Scientist: The target is a nuclear transport factor 2 family protein from Actinomycetes: MAETATEDTRQCARRYFEAWTTGDTATAGAALHPDFQFSAGDMQIDGRDAFLSAGAFPRDAVVTMVAEAYEGGVAFQMYDATLDGRTARIVEQLAVKDGLIVRSTFVTDMASFLALTGR

The starting binder is a nanobody, numbered sequentially along its chain: EVQLVESGGGLVQAGGSLRLSCVASGIDSNGNWAAWYRQPPGNERDWVATIFANKPYYADSVKGRFTVSRDNAKNTLYLQMNSLEPEDTATYYCWDGKHDIWGQGTLVTVSS

Predicted structure:
Amino acid sequence: MAETATEDTRQCARRYFEAWTTGDTATAGAALHPDFQFSAGDMQIDGRDAFLSAGAFPRDAVVTMVAEAYEGGVAFQMYDATLDGRTARIVEQLAVKDGLIVRSTFVTDMASFLALTGR
Amino acid sequence: EVQLVESGGGLVQAGGSLRLSCVASGIDSNGNWAAWYRQPPGNERDWVATIFANKPYYADSVKGRFTVSRDNAKNTLYLQMNSLEPEDTATYYCWDGKHDIWGQGTLVTVSS
């Protein structure tokens, strides 16, 4: 039972990662619960639609999974985003409930991440 | 269609101040992810400041001297630049994260 919940979480989180990193915004959005909450430090976006309208991840950045871990309804995905030789390392904690992602906690050096939007 | 138009650039002496404006026109623009970049003559475009989800972020080189802000009623992003230095000389561009579009730029020249 615990292994099945962890596997369901892994599949959900991996589908979400593959969808948004390949630009499949319909599949990525469908993975999020309508009440989805996003946080980065003390900044927070409440609601799936508000999150999806906030802007795209840098679309030309190459995203590479560095490490991942799953336990019960929680996923941790560590990945690097690289554009023009600049890299930001991100860790996202995803909470999954009933097959949908209900929360993301986004951890990175925000100045380094935001600098990736320039060329 | 969404367009971004920068204004407020010009020639200023070192130690002076300028305020740049970026007016967005179009019905789908929002200010949740908007930024200023600059391109010094002969160099790559560099990040200057961002508003993301109503919180400002700054490059180290401008922190404490520049302030980014937004007036949602006017659909305008601002960059207040104080204590300007010759190294701030650049064409300044605004950027909208939702649509990944750029303005045409406004030139700032800081003389010693």

Colleague: The structures and binding effects, however plausible, are all computed rather than measured.

Scientist: Does a binder with A53D and Y57H lose affinity for the target?

Colleague: Yes, the predicted loss is large. Both positions are in CDR2, where A53 lies against the target's M43 and Y57 against its M110 and L114. The variant has no reliable pose. Polar side chains may suit these greasy contacts poorly, but I can't separate the two swaps.

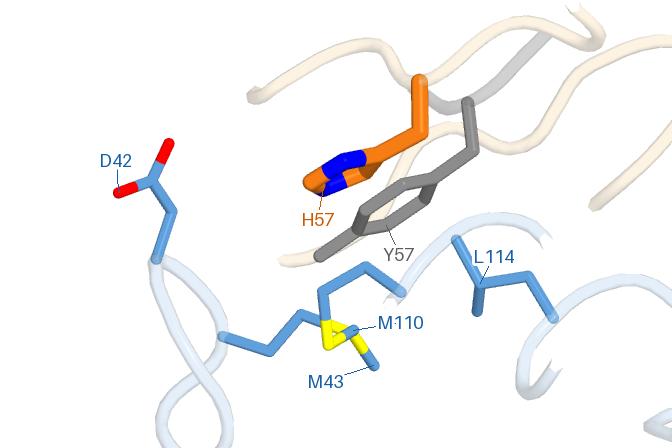
Y57H near target D42, M43, M110 and L114, with the old side chain gray, the new one orange and target residues blue. The close-ups each come from a single predicted structure, whose polar contacts are dashed; the text counts only contacts that most of the models share.

Scientist: What happens to binding with F52H?

Colleague: It probably deteriorates sharply. F52, also in CDR2, rests on the target's M43, and with histidine no dependable complex emerges. I infer that the methionine prefers a nonpolar neighbor.

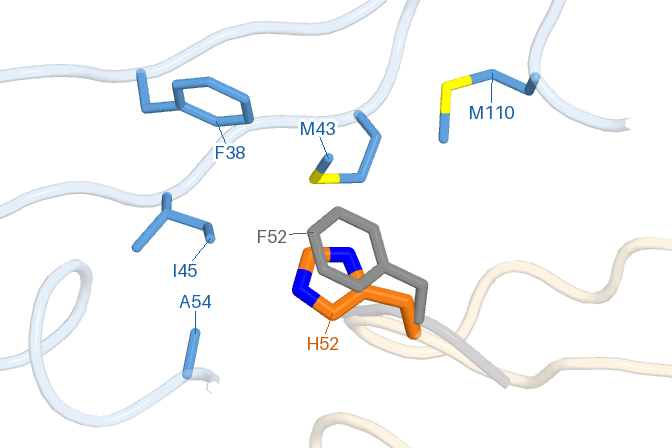
F52H laid onto the earlier design's pose, near target M43, I45 and M110.

Scientist: Is it correct that F52Y with Y57I outperforms the parent, our best design so far?

Colleague: No, it is predicted to underperform badly. The parent's rings cover the target's M43, M110 and L114, while the variant's placement is uncertain. Either the added hydroxyl at 52 or the missing ring at 57 could be responsible.

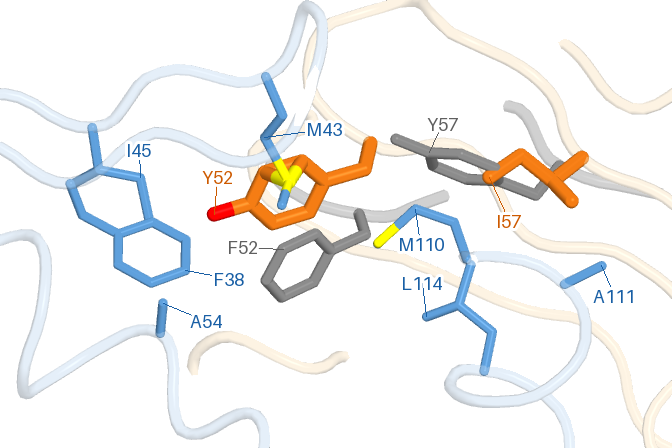
F52Y and Y57I near target M43, M110 and L114.

Scientist: In what direction, if any, does W95F move binding?

Colleague: Downward, in the prediction. W95 in CDR3 leans on T117, in a loop near the target's C-terminus. Phenylalanine yields no trustworthy pose, perhaps because its smaller ring covers less surface than tryptophan's.

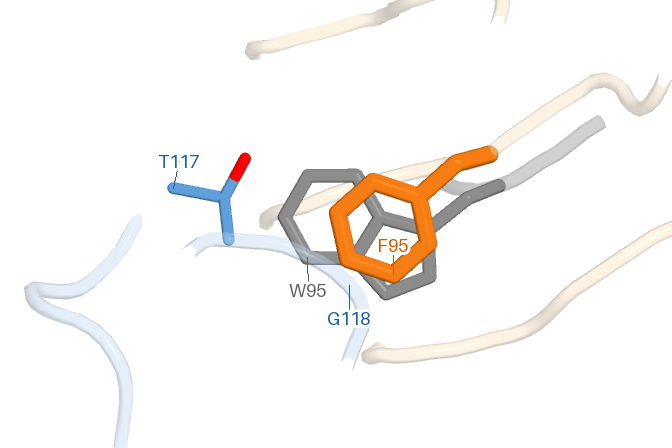
W95F beside target T117 and G118.

Scientist: Does N30R cost affinity?

Colleague: Yes, affinity is expected to fall. N30 in CDR1 only grazes the target's S53, and with arginine the binding mode is unresolved. So faint a contact doesn't explain the loss.

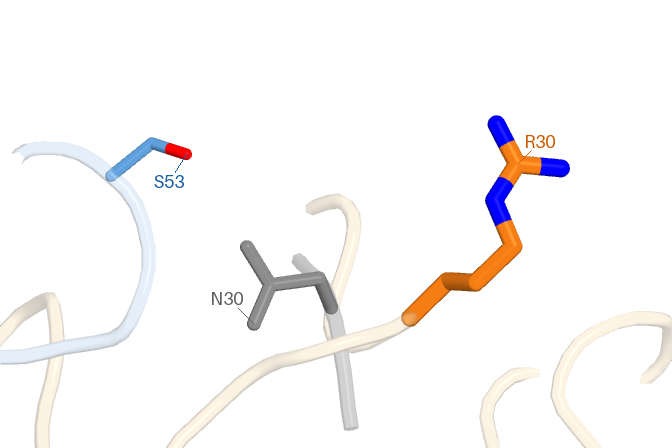
N30R beside target S53.

Scientist: How does binding respond to G97A?

Colleague: It probably improves. G97 in CDR3 just brushes the target's G55; alanine brushes A54 too, and the binder's W33 gains contact with target F113. The methyl group may fill a little space or steady the loop, since alanine is less flexible than glycine. This becomes the parent.

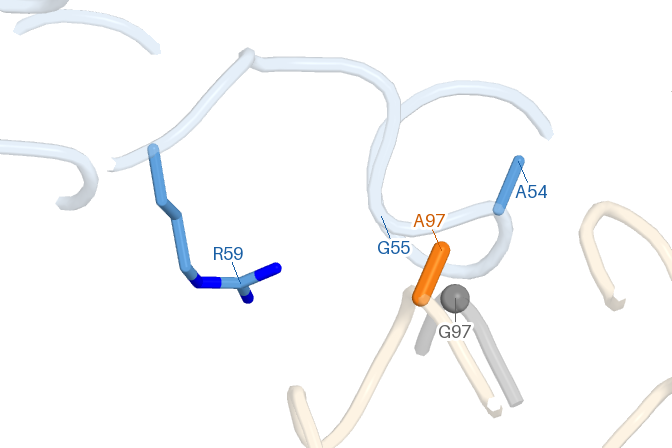
G97A near target A54, G55 and R59.

Scientist: Does adding F52L and K55H beat that parent?

Colleague: Yes, it is predicted to do better. In this parent, F52 reaches the target's M43, I45 and M110, whereas leucine keeps only M43. Nearby in CDR2, histidine trades K55's salt bridge with target D42 for a hydrogen bond to its backbone, still lying against D42 and M43. The binder's W33 loses target F113. These contacts don't readily explain the gain, and this step can't assign credit. Both swaps carry forward.

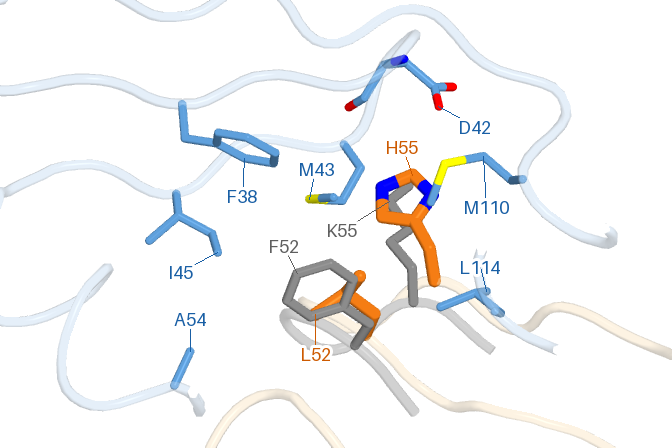
F52L and K55H near target D42, M43, I45 and M110.

Scientist: Which way do T50I and K98T together move binding?

Colleague: Steeply downward, as modelled. T50 in CDR2 touches the target's L114, and K98 in CDR3 makes a backbone-to-backbone hydrogen bond with its A54. The variant can't be placed reliably. Isoleucine might crowd the interface, or threonine's branching might disturb the CDR3 backbone.

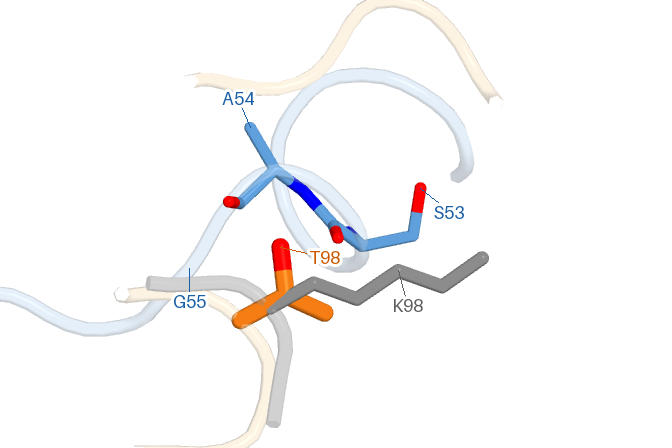
K98T laid onto the earlier design's pose, near target S53, A54 and G55.

Scientist: Does T50Q alone lose affinity?

Colleague: Yes, heavily, by prediction. Threonine's contact with target L114 gives way to an uncertain pose. Glutamine is polar and isoleucine nonpolar, but both are larger than threonine, so I suspect space is tight here.

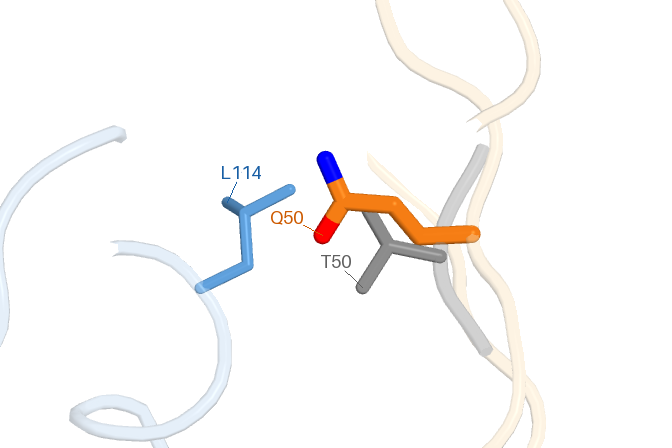
T50Q beside target L114.

Scientist: What happens if H55K puts the lysine back?

Colleague: Binding probably stays level. The salt bridge with target D42 replaces the backbone hydrogen bond, and packing against D42 and M43 persists, though the binder's Y37 loses a hydrogen bond to the target's L114 backbone. Since either residue serves, F52L likely supplied the earlier gain. The parent keeps histidine.

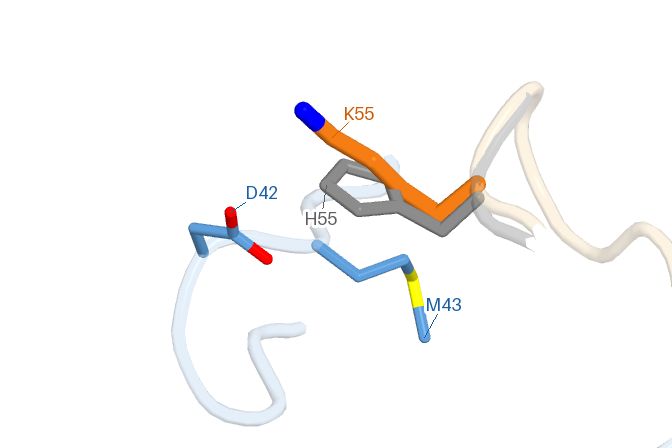
H55K beside target D42 and M43.

Scientist: Would it be fair to say Y57E outperforms the parent?

Colleague: No, its computed binding is far weaker. Tyrosine covers M110 and L114 on a target helix, and glutamate leaves no convincing pose. Burying a charge against those hydrophobic side chains is presumably costly.

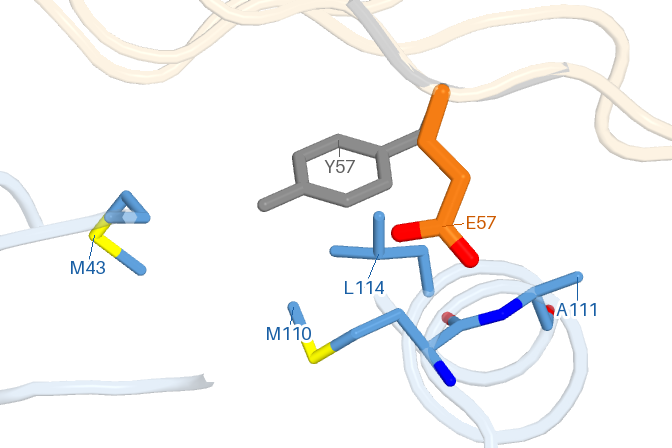
Y57E laid onto the earlier design's pose, near target M110 and L114.

Scientist: Where does Y57F take binding?

Colleague: Far downward, the prediction says. Phenylalanine still sits on the target's M110 and L114. Elsewhere, the binder's W33 regains target F113 and its H55 stops packing against target D42. That hardly accounts for such a drop. Tyrosine's hydroxyl seems to matter, though no contact shows why.

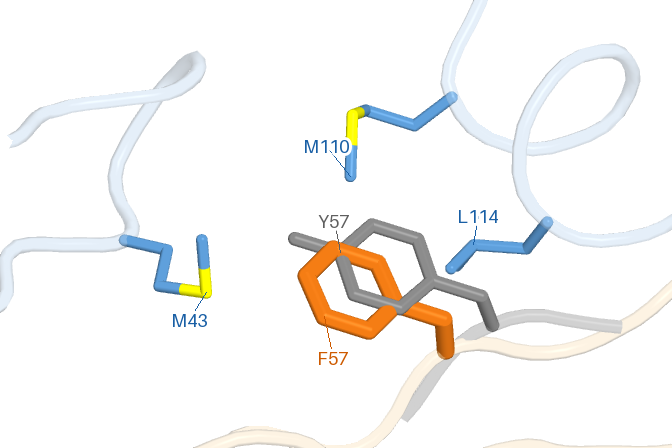
Y57F near target M43, M110 and L114.

Scientist: Does the N32L variant give up affinity?

Colleague: No, it is predicted to gain. N32 in CDR1 touches the target's A54, and leucine extends to A50 on the same helix. The binder's W33 also picks up target F113. Two alanines offer a nonpolar surface, which plausibly suits leucine better than an amide. This is the new parent.

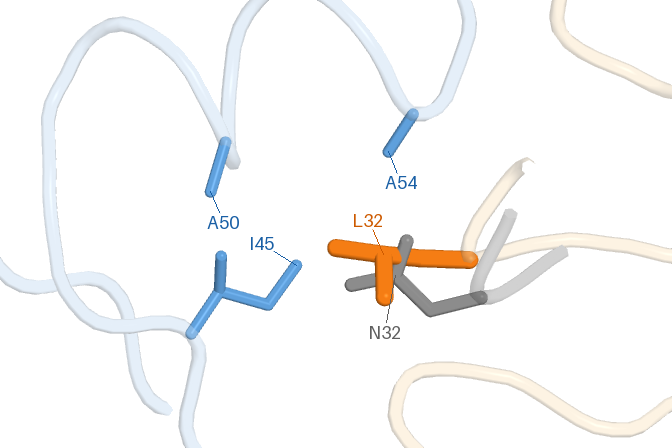
N32L near target I45, A50 and A54.

Scientist: What becomes of binding with W95Q?

Colleague: It probably weakens. Tryptophan lies across the target's T117 and G118, while glutamine scarcely reaches T117. The binder's K98 gains a hydrogen bond to the target's S53 backbone and contact with G55, but its H55 loses the bond to target D42. Taken with W95F, this suggests the site needs the broad indole ring.

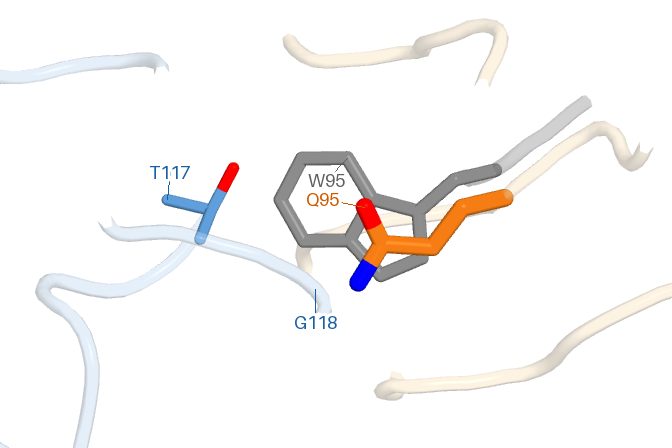
W95Q beside target T117 and G118.

Scientist: Does L32F with K98R outperform the parent?

Colleague: No, it is expected to fall far short. Phenylalanine keeps the target's A54 but trades A50 for I45. Lysine packs against target S53 and bonds to the A54 backbone, whereas arginine merely skims both. The binder's Y37 also loses its hydrogen bonds to target T117, and its A53 loses target I45. The added bulk may shift the whole binder, but I can't blame either swap alone.

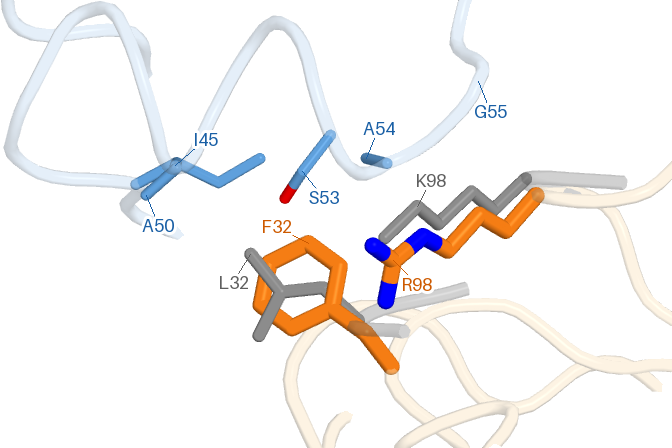
L32F and K98R near target I45, A50, S53 and A54.

Scientist: In what direction do H55R and A97Q move binding?

Colleague: Sharply downward, as computed. Arginine replaces histidine's backbone bond to target D42 with a salt bridge. Glutamine presses on the target's G55, where alanine lightly touches A54, G55 and A56. The binder's W33 loses target G55, and its K98 loses target S53. Since lysine makes that salt bridge harmlessly, I suspect crowding by glutamine, though neither swap is isolated.

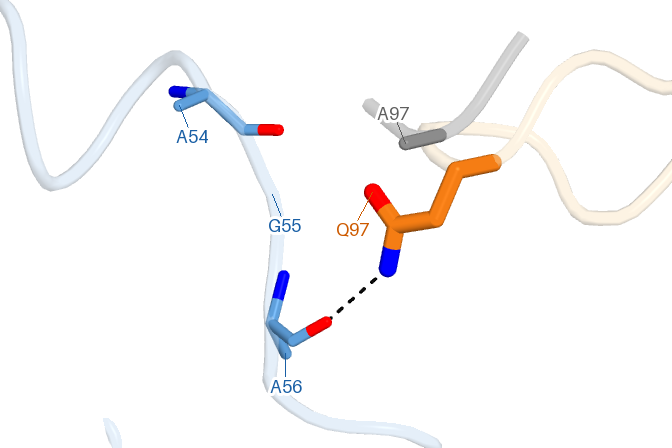
A97Q near target A54, G55 and A56.

Scientist: Is affinity lost with Y57L and A97S?

Colleague: Yes, a great deal, according to the prediction. The parent's Y57 covers target M110 and L114, and its A97 skirts target A54 to A56, but the variant has no credible pose. The other swaps at 57 make leucine a suspect, although serine's added polarity may contribute.

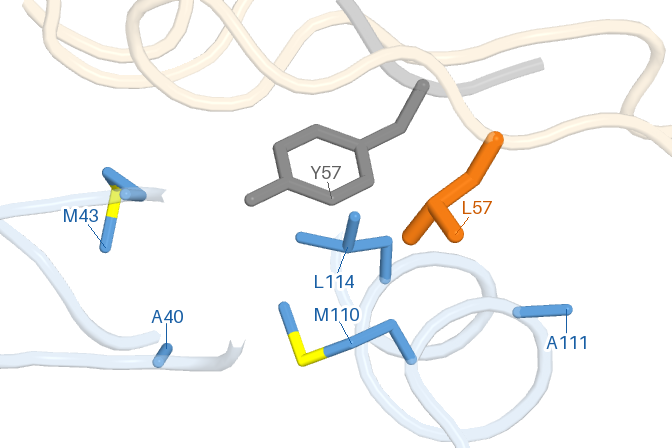
Y57L near target M43, M110 and L114.

Scientist: Which design is best overall?

Colleague: The one carrying N32L, F52L, K55H and G97A. It is predicted to bind far better than the start, with a confidently modelled interface: EVQLVESGGGLVQAGGSLRLSCVASGIDSNGLWAAWYRQPPGNERDWVATILANHPYYADSVKGRFTVSRDNAKNTLYLQMNSLEPEDTATYYCWDAKHDIWGQGTLVTVSS

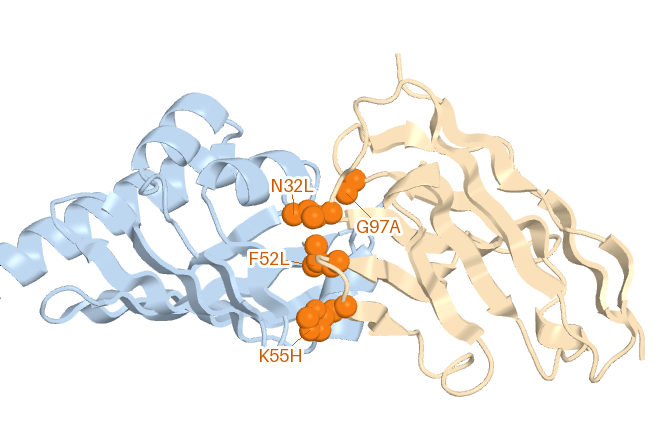
The whole final complex, with the target pale blue, the binder pale orange and side chains that differ from the start as orange spheres.

Scientist: So what does this target want from a binder?

Colleague: The predictions favor mostly nonpolar side chains of closely matched size. On the target helix spanning M110 to A115, they favor tyrosine at binder position 57 and a compact threonine at 50. The binder's W33 and framework W47 also cover this helix, and its Y37 hydrogen bonds to target L114 and T117, though none of those three is varied. Target T117 and G118 are best served by tryptophan at 95.

Leucine is favored at binder position 52, against target M43, and at 32, against target A50 and A54. Alanine suits 97, and histidine or lysine suits 55, beside target D42. The binder's A53 and K98 look worth keeping, although they change only in paired swaps.

The predictions argue against replacing the binder's Y57, even with phenylalanine, and against shrinking W95, enlarging T50, or putting a polar ring at 52 or arginine at 30.